User: An isoleucine lies on a strand of a bacterial DUF2442 domain-containing protein, in a site that mixes nonpolar patches with charged side chains. A 78-residue helical minibinder is modelled against it.

Target sequence: MSTLTKKPETVFATDVWFADSKLYVRLTEGREIGVPIDWYPRLRDASEEDLNNWRFIGLGQGIHWESLDEDLLVAGFLSA

Starting design: QLKVDKDERRFLRRIIDELERLFKEAGFSKKTAKRIINELNYRLDNDVKTMEDFQELADIIIRMLFFLEELLKEKLAQ

How does the binder sit?

Advisor: Its first helix lies over that isoleucine, the target's I57, and reaches R55, D69 and D71. Its third helix runs from the target's G58 loop toward P8 and A75. Every structure and binding outcome here is computed, with nothing measured. Each trial is compared with the incumbent, the best design so far.

User: The first trial combines M51N and D59N, both in the third helix. M51 rests on the target's G58 and L59, while D59 grazes its T10 and Q61. What happens?

Advisor: The pair underperforms the starting design in silico, and no reliable pose emerges. A short, polar asparagine may cover the target's loop less well than methionine, but either mutation could be responsible.

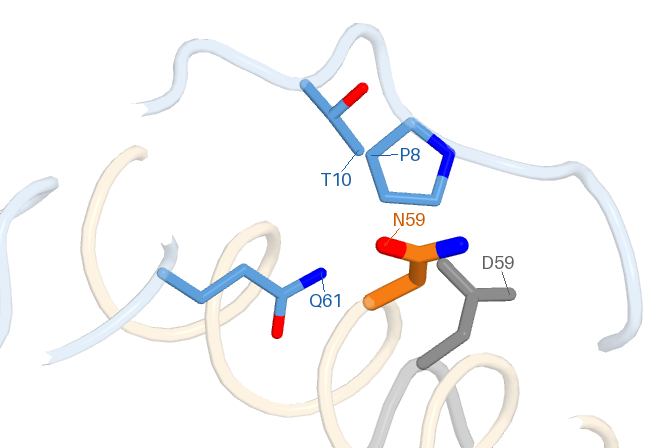
D59N near the target's P8, T10 and Q61, with the old side chain gray, the new one orange and target residues blue. These views use one predicted model apiece and draw its polar contacts as dashes; some don't hold up in repeat predictions, and the text doesn't count them.

User: What about A58I with D59L? The binder's A58 only brushes the target's Q61, and D59 has those same faint contacts.

Advisor: This design outperforms the start in silico and becomes the incumbent. I58 packs against the target's Q61, the binder's new L59 grazes E9, and Q55 gains a hydrogen bond to Q61. Filling space and removing an acid near the target's E9 could both help, though their effects can't be separated.

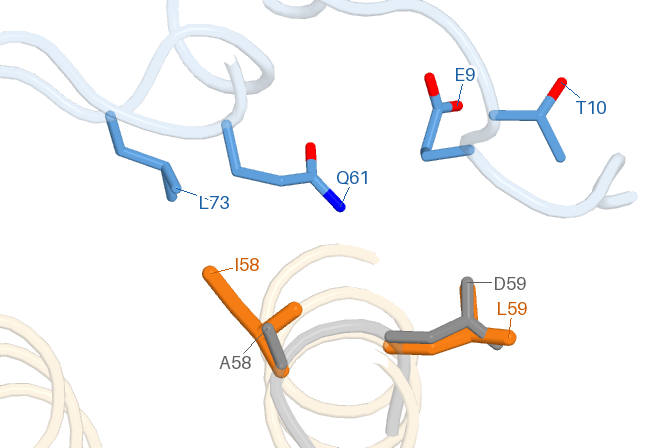
A58I and D59L beside the target's E9, T10, Q61 and L73.

User: Now Q55T, in the third helix. The glutamine hydrogen-bonds to the target's Q61 and to the backbone of G58.

Advisor: Threonine outperforms it in silico and is carried forward. T55 gives up the backbone bond, keeps the one to Q61, and packs on the target's T10 and Q61. Other contacts shift: the binder's D7 settles on I57, F54 moves from I57 to Q61, and D5 loses its salt bridge to R55. Threonine probably suits this spot by offering both a hydroxyl for bonding and a methyl for packing.

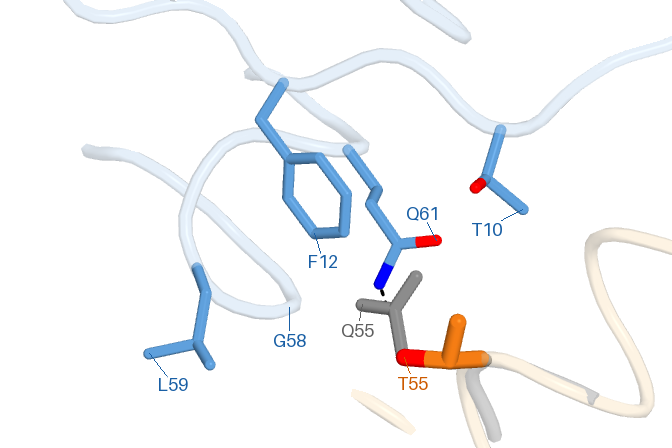
Q55T among the target's T10, F12, G58, L59 and Q61.

User: How do F11M and L59Q fare? F11, in the first helix, nestles among the target's I57, G62, D71, L72 and L73. The binder's L59 now lies against E9 and T10.

Advisor: They underperform by a wide margin in silico, leaving the placement uncertain. Flexible methionine may fill that patch less well than a flat ring, although the polar glutamine could also contribute.

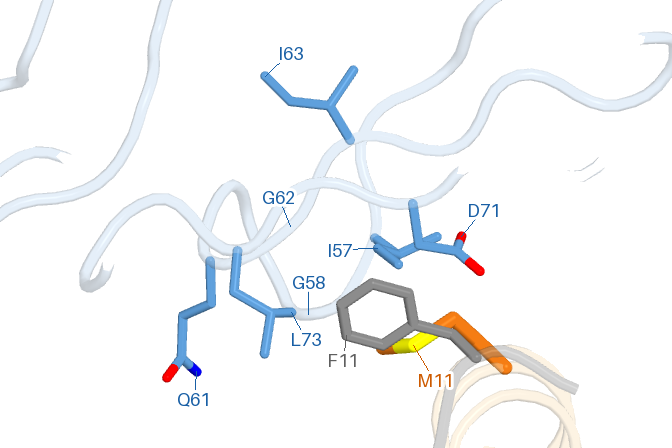
F11M with the target's I57, G62, D71, L73 and nearby residues.

User: Take E8L and E69A. The binder's E8, in the first helix, hydrogen-bonds to the target's G58 backbone, and E69, in the third, leans on S79.

Advisor: In silico, the variant underperforms badly and has no dependable pose. Leucine's side chain cannot make that hydrogen bond, and alanine has little reach toward S79. Either loss might matter.

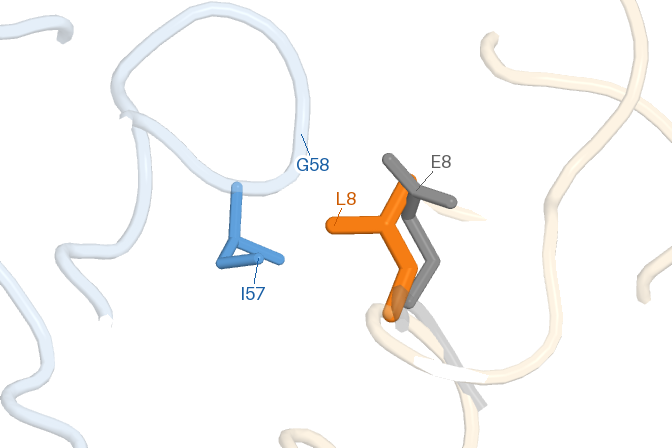
E8L laid onto the earlier design's pose, by the target's I57 and G58.

User: And M51Y alone, replacing the methionine that covers the target's G58 and L59?

Advisor: Tyrosine greatly underperforms methionine in silico. It keeps both contacts and even adds hydrogen bonds to the target's Q61 and G58 backbone, but the binder's D7 comes off I57 and T55 stops packing on Q61. The bulky ring may shift the binder at a cost those bonds don't repay.

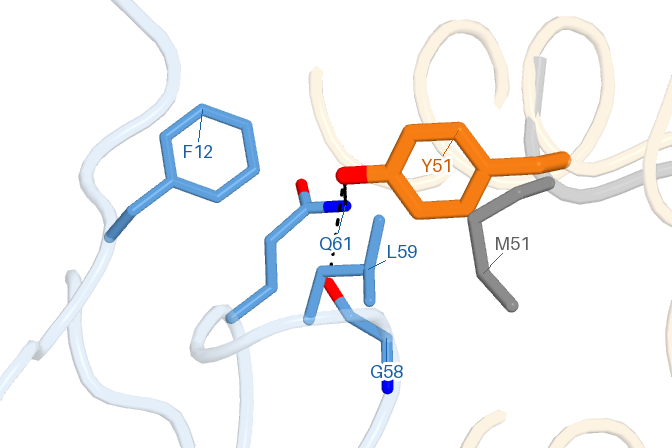
M51Y beside the target's F12, G58, L59 and Q61.

User: What does T55D do? The threonine packs on the target's T10 and Q61 and hydrogen-bonds to the latter.

Advisor: It underperforms in silico. Aspartate retains the bond but loses the packing. The binder's I58 gains contact with Q61, while F54 loses it and M51 leaves the target's L59. Since glutamine, threonine and aspartate all bond to Q61, threonine's advantage probably lies in its compact, uncharged fit.

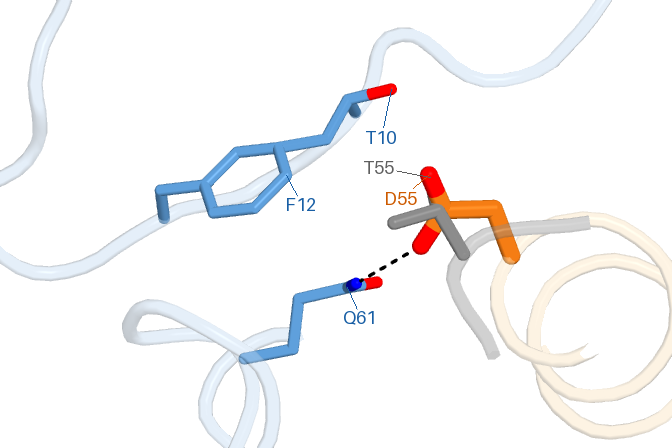
T55D near the target's T10, F12 and Q61.

User: Consider F11L with F54D. F11 occupies the patch between the target's I57 and L73, and F54, in the third helix, covers G58 and Q61.

Advisor: Together they underperform severely in silico, with no trustworthy pose. Both rings are gone, and one is replaced by a charge that would be costly to bury. The trial can't say which matters more.

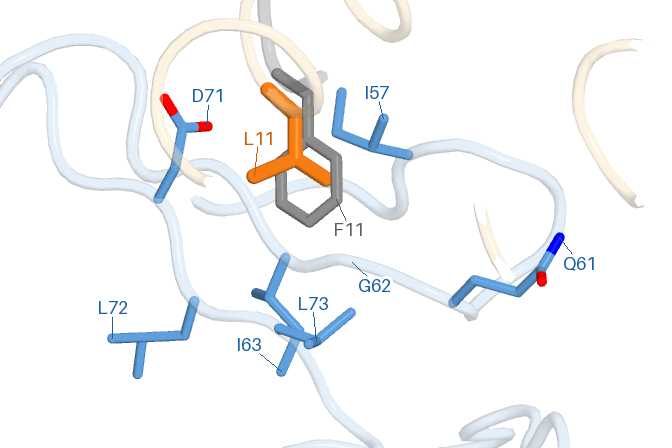
F11L laid onto the earlier design's pose, amid target residues including I57, G62, D71 and L73.

User: R10Y and I15L are both in the first helix. R10 sits near a like charge, the target's R55, and I15 touches L73. How do they compare?

Advisor: The incumbent stays, as the pair underperforms in silico. Y10 removes that repulsion and hydrogen-bonds to the target's D69, and L15 still touches L73. However, the binder's D7 loses I57, and R14 comes near the target's R42. These contacts don't clearly explain the result.

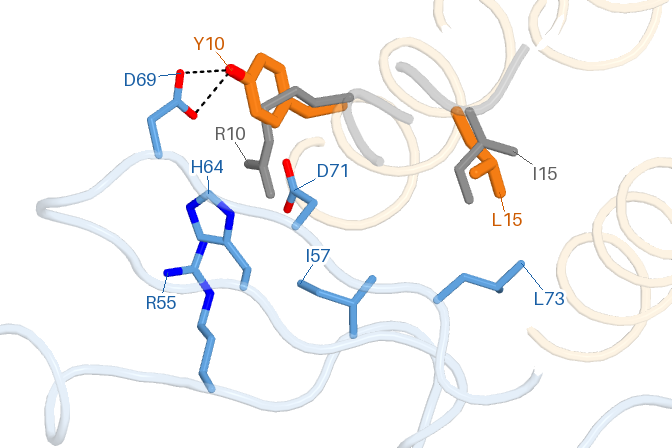
R10Y and I15L with the target's R55, I57, H64, D69, D71 and L73.

User: What about D7P and E69K? The binder's D7 forms a salt bridge with the target's R55 and packs on I57, while E69 rests on S79.

Advisor: This variant underperforms heavily in silico. P7 loses the bridge and scarcely reaches I57, and the binder's E8 loses its bond to G58. K69 still meets S79. Proline may disturb the first helix, and lysine brings positive charge toward the target's K6, so both are plausible causes.

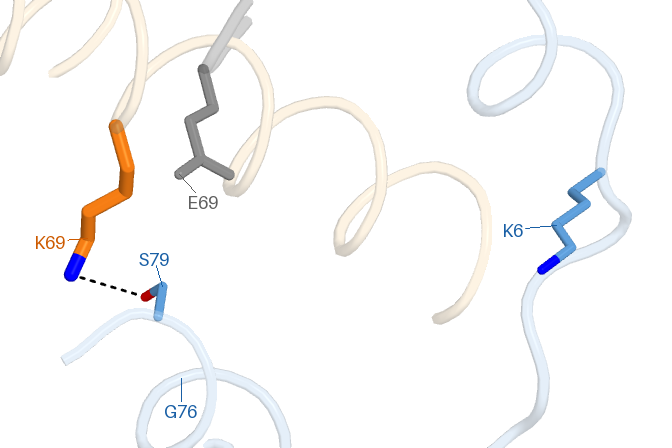
E69K near the target's K6, G76 and S79.

User: Suppose F54I comes alone, changing the ring that lies on the target's G58 and Q61.

Advisor: Isoleucine underperforms by a large margin in silico, and the binder has no settled pose. Being nonpolar is evidently not enough. Glycine leaves the target's backbone exposed, and a broad ring probably covers it better than a branched side chain.

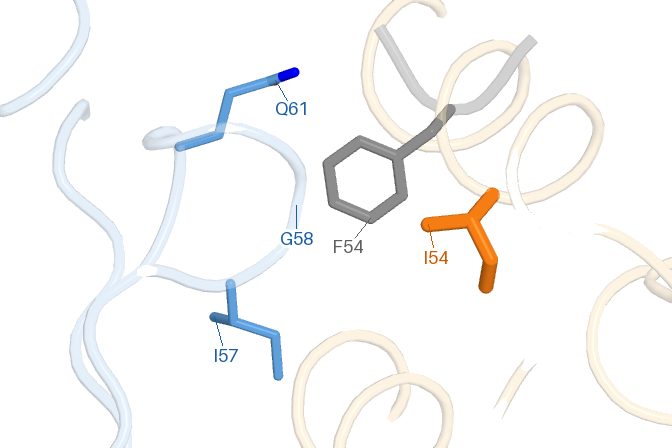
F54I beside the target's I57, G58 and Q61.

User: Next is F11N with R14E. F11 fills the patch by the target's I57. R14, a helical turn away, forms salt bridges with the target's D69 and D71 and bonds to the D69 backbone.

Advisor: The result is marked underperformance in silico, without a credible pose. Asparagine offers little nonpolar surface, and glutamate would face the aspartates with a like charge. Either could be enough.

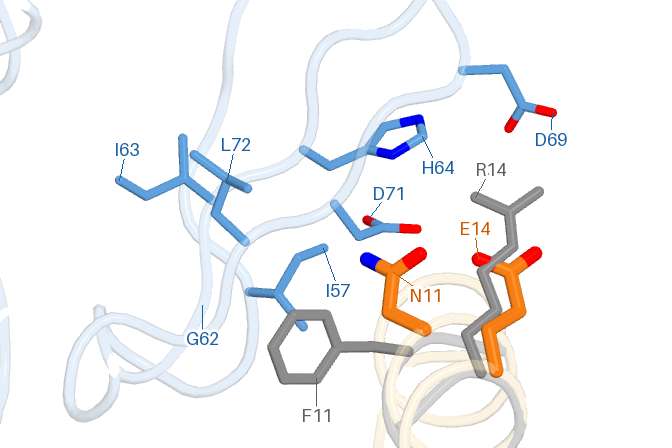
F11N and R14E laid onto the earlier design's pose, near target residues including I57, D69, D71 and L72.

User: Does I58L change anything? In the incumbent, I58 packs against the target's L73.

Advisor: It performs about the same in silico, so isoleucine stays. Leucine touches the target's Q61 as well as L73, and the binder's I62 also reaches L73, while D7 loses I57. This position seems to accept either branching pattern.

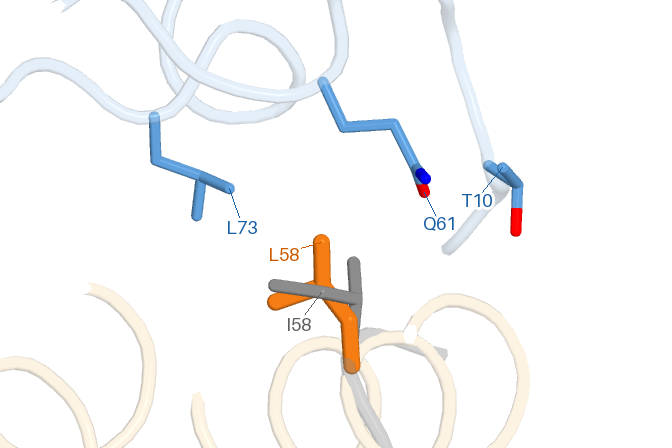
I58L by the target's T10, Q61 and L73.

User: What about R14E by itself, replacing the arginine paired with the target's D69 and D71?

Advisor: Even with F11 intact, it underperforms sharply in silico, and no convincing pose forms. Here the loss belongs to the single mutation, most likely because repulsion replaces attraction at the acidic patch.

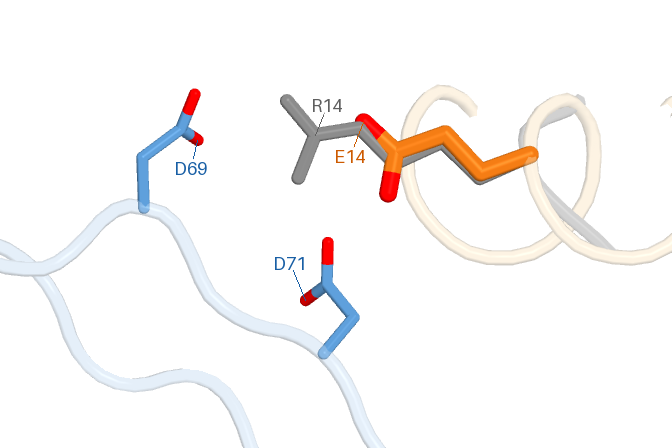
R14E laid onto the earlier design's pose, facing the target's D69 and D71.

User: I62T and E70D are both in the third helix. I62 packs on the target's P8, E9, T10 and A75, and the binder's E70 has no lasting target contact. What is the outcome?

Advisor: The pair strongly outperforms the incumbent in silico and replaces it. T62 keeps P8 and A75, and D70 makes no lasting contact either. The binder's F66 gains L78 and E69 gains a hydrogen bond to S79, although I15 leaves L73, L59 leaves T10, and R14 nears the target's R42. The smaller threonine may let the helix settle closer, but neither mutation is tested alone.

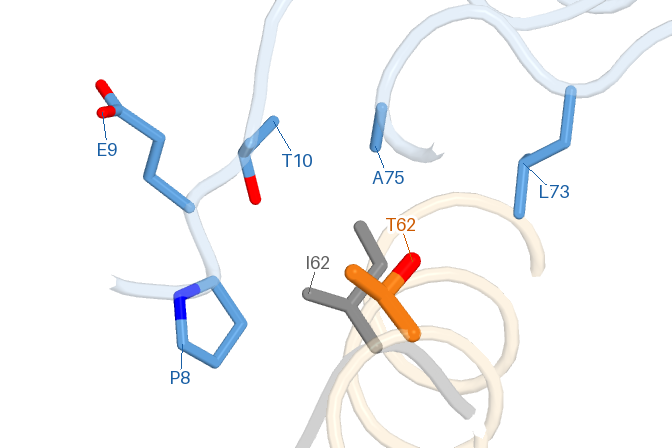
I62T among the target's P8, E9, T10, L73 and A75.

User: How about F66L? That third-helix ring now spans the target's K6, K7, P8, L78 and S79.

Advisor: Leucine underperforms in silico. It only skims K7 and P8, apparently too small to bridge the target's N-terminal loop and C-terminal helix.

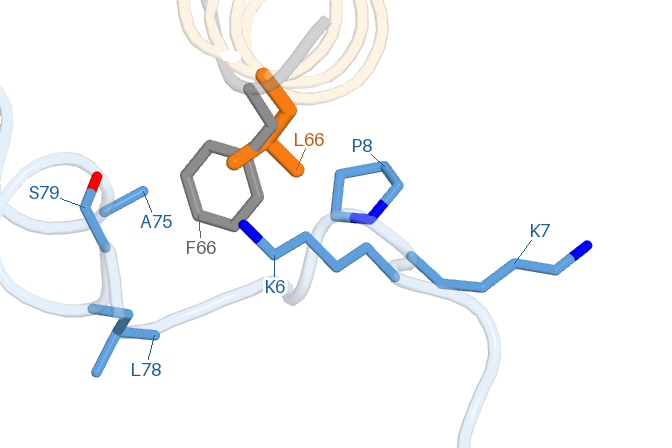
F66L with the target's K6, K7, P8, A75, L78 and S79.

User: And F11I with L59Y? F11 still lies between the target's I57 and L73, and the binder's L59 rests on P8 and E9.

Advisor: They underperform drastically in silico, with the pose unresolved. Tyrosine might crowd the target's loop. Still, every F11 replacement so far has lost a reliable pose, which suggests the ring matters, though each comes with a second mutation.

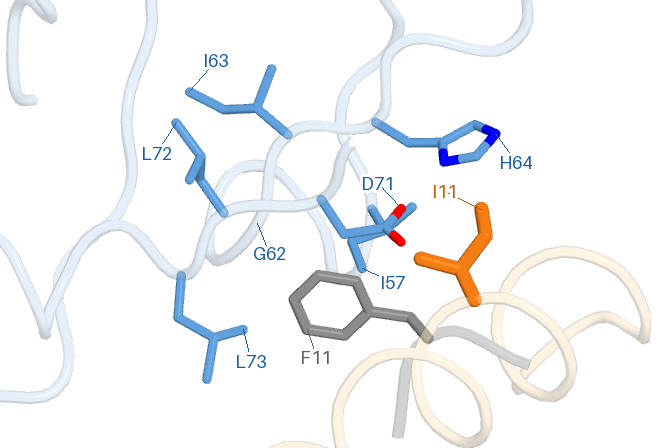
F11I amid the target's I57, G62, D71, L73 and their neighbours.

User: What happens with L2W and F66D? L2, in the binder's opening loop, touches the target's L59, and F66 makes its broad contact around P8 and L78.

Advisor: In silico, this design underperforms by a long way. W2 hardly meets the target's L59, and D66 only brushes S79. The binder's T62 loses A75 and E69 loses its bond to S79, though I15 regains L73. Losing the ring probably hurts, as with F66L, but tryptophan may share the blame.

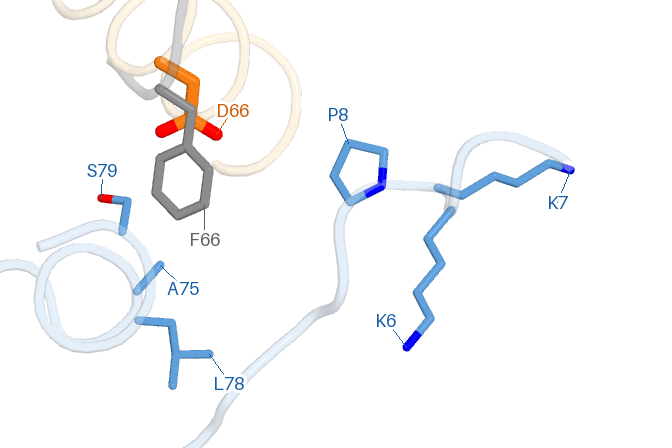
F66D near the target's K6, K7, P8, A75, L78 and S79.

User: Then E69D. The binder's glutamate now has a salt bridge to the target's K6 and a hydrogen bond to S79.

Advisor: The two are about level in silico, and glutamate stays. The shorter aspartate loses both interactions and just grazes S79, so those bonds seem to add little.

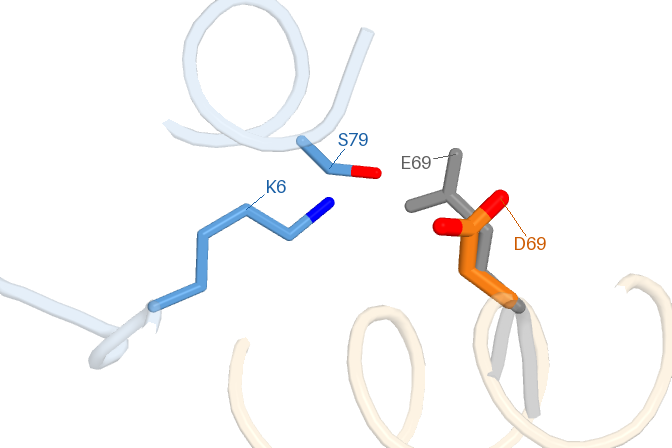
E69D beside the target's K6 and S79.

User: Which design comes out best overall?

Advisor: The one carrying Q55T, A58I, D59L, I62T and E70D. It far outperforms the start in silico, and its interface is predicted with confidence.

Final design: QLKVDKDERRFLRRIIDELERLFKEAGFSKKTAKRIINELNYRLDNDVKTMEDFTELILIITRMLFFLEDLLKEKLAQ

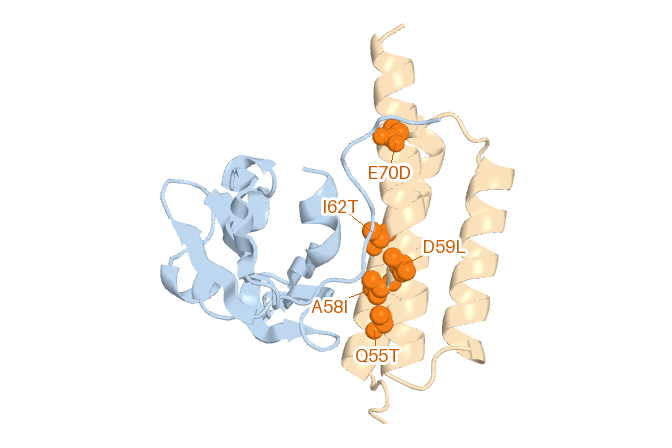
The whole final complex, with the target pale blue, the binder pale orange and the side chains that differ from the start as orange spheres.

User: So what does this target want from a binder?

Advisor: The predictions favor phenylalanine at binder position 54, over the target's G58 and Q61, and at 66, between P8 and L78. They also favor it at 11, between I57 and L73, on evidence from paired mutations only. Position 14 wants a positive side chain facing the target's D69 and D71.

Along the third helix, they favor methionine at 51, threonine at 55, and isoleucine or leucine at 58. Leucine at 59 and threonine at 62 belong to successful pairs. The binder's D7 and E8 look worth keeping for the target's R55 and G58 backbone, though neither is tested alone, and either acid serves at 69.

The predictions argue against shrinking the rings, placing an acid at 14 or 55, or putting tyrosine at 51, where extra hydrogen bonds do not make up for an apparently poorer fit.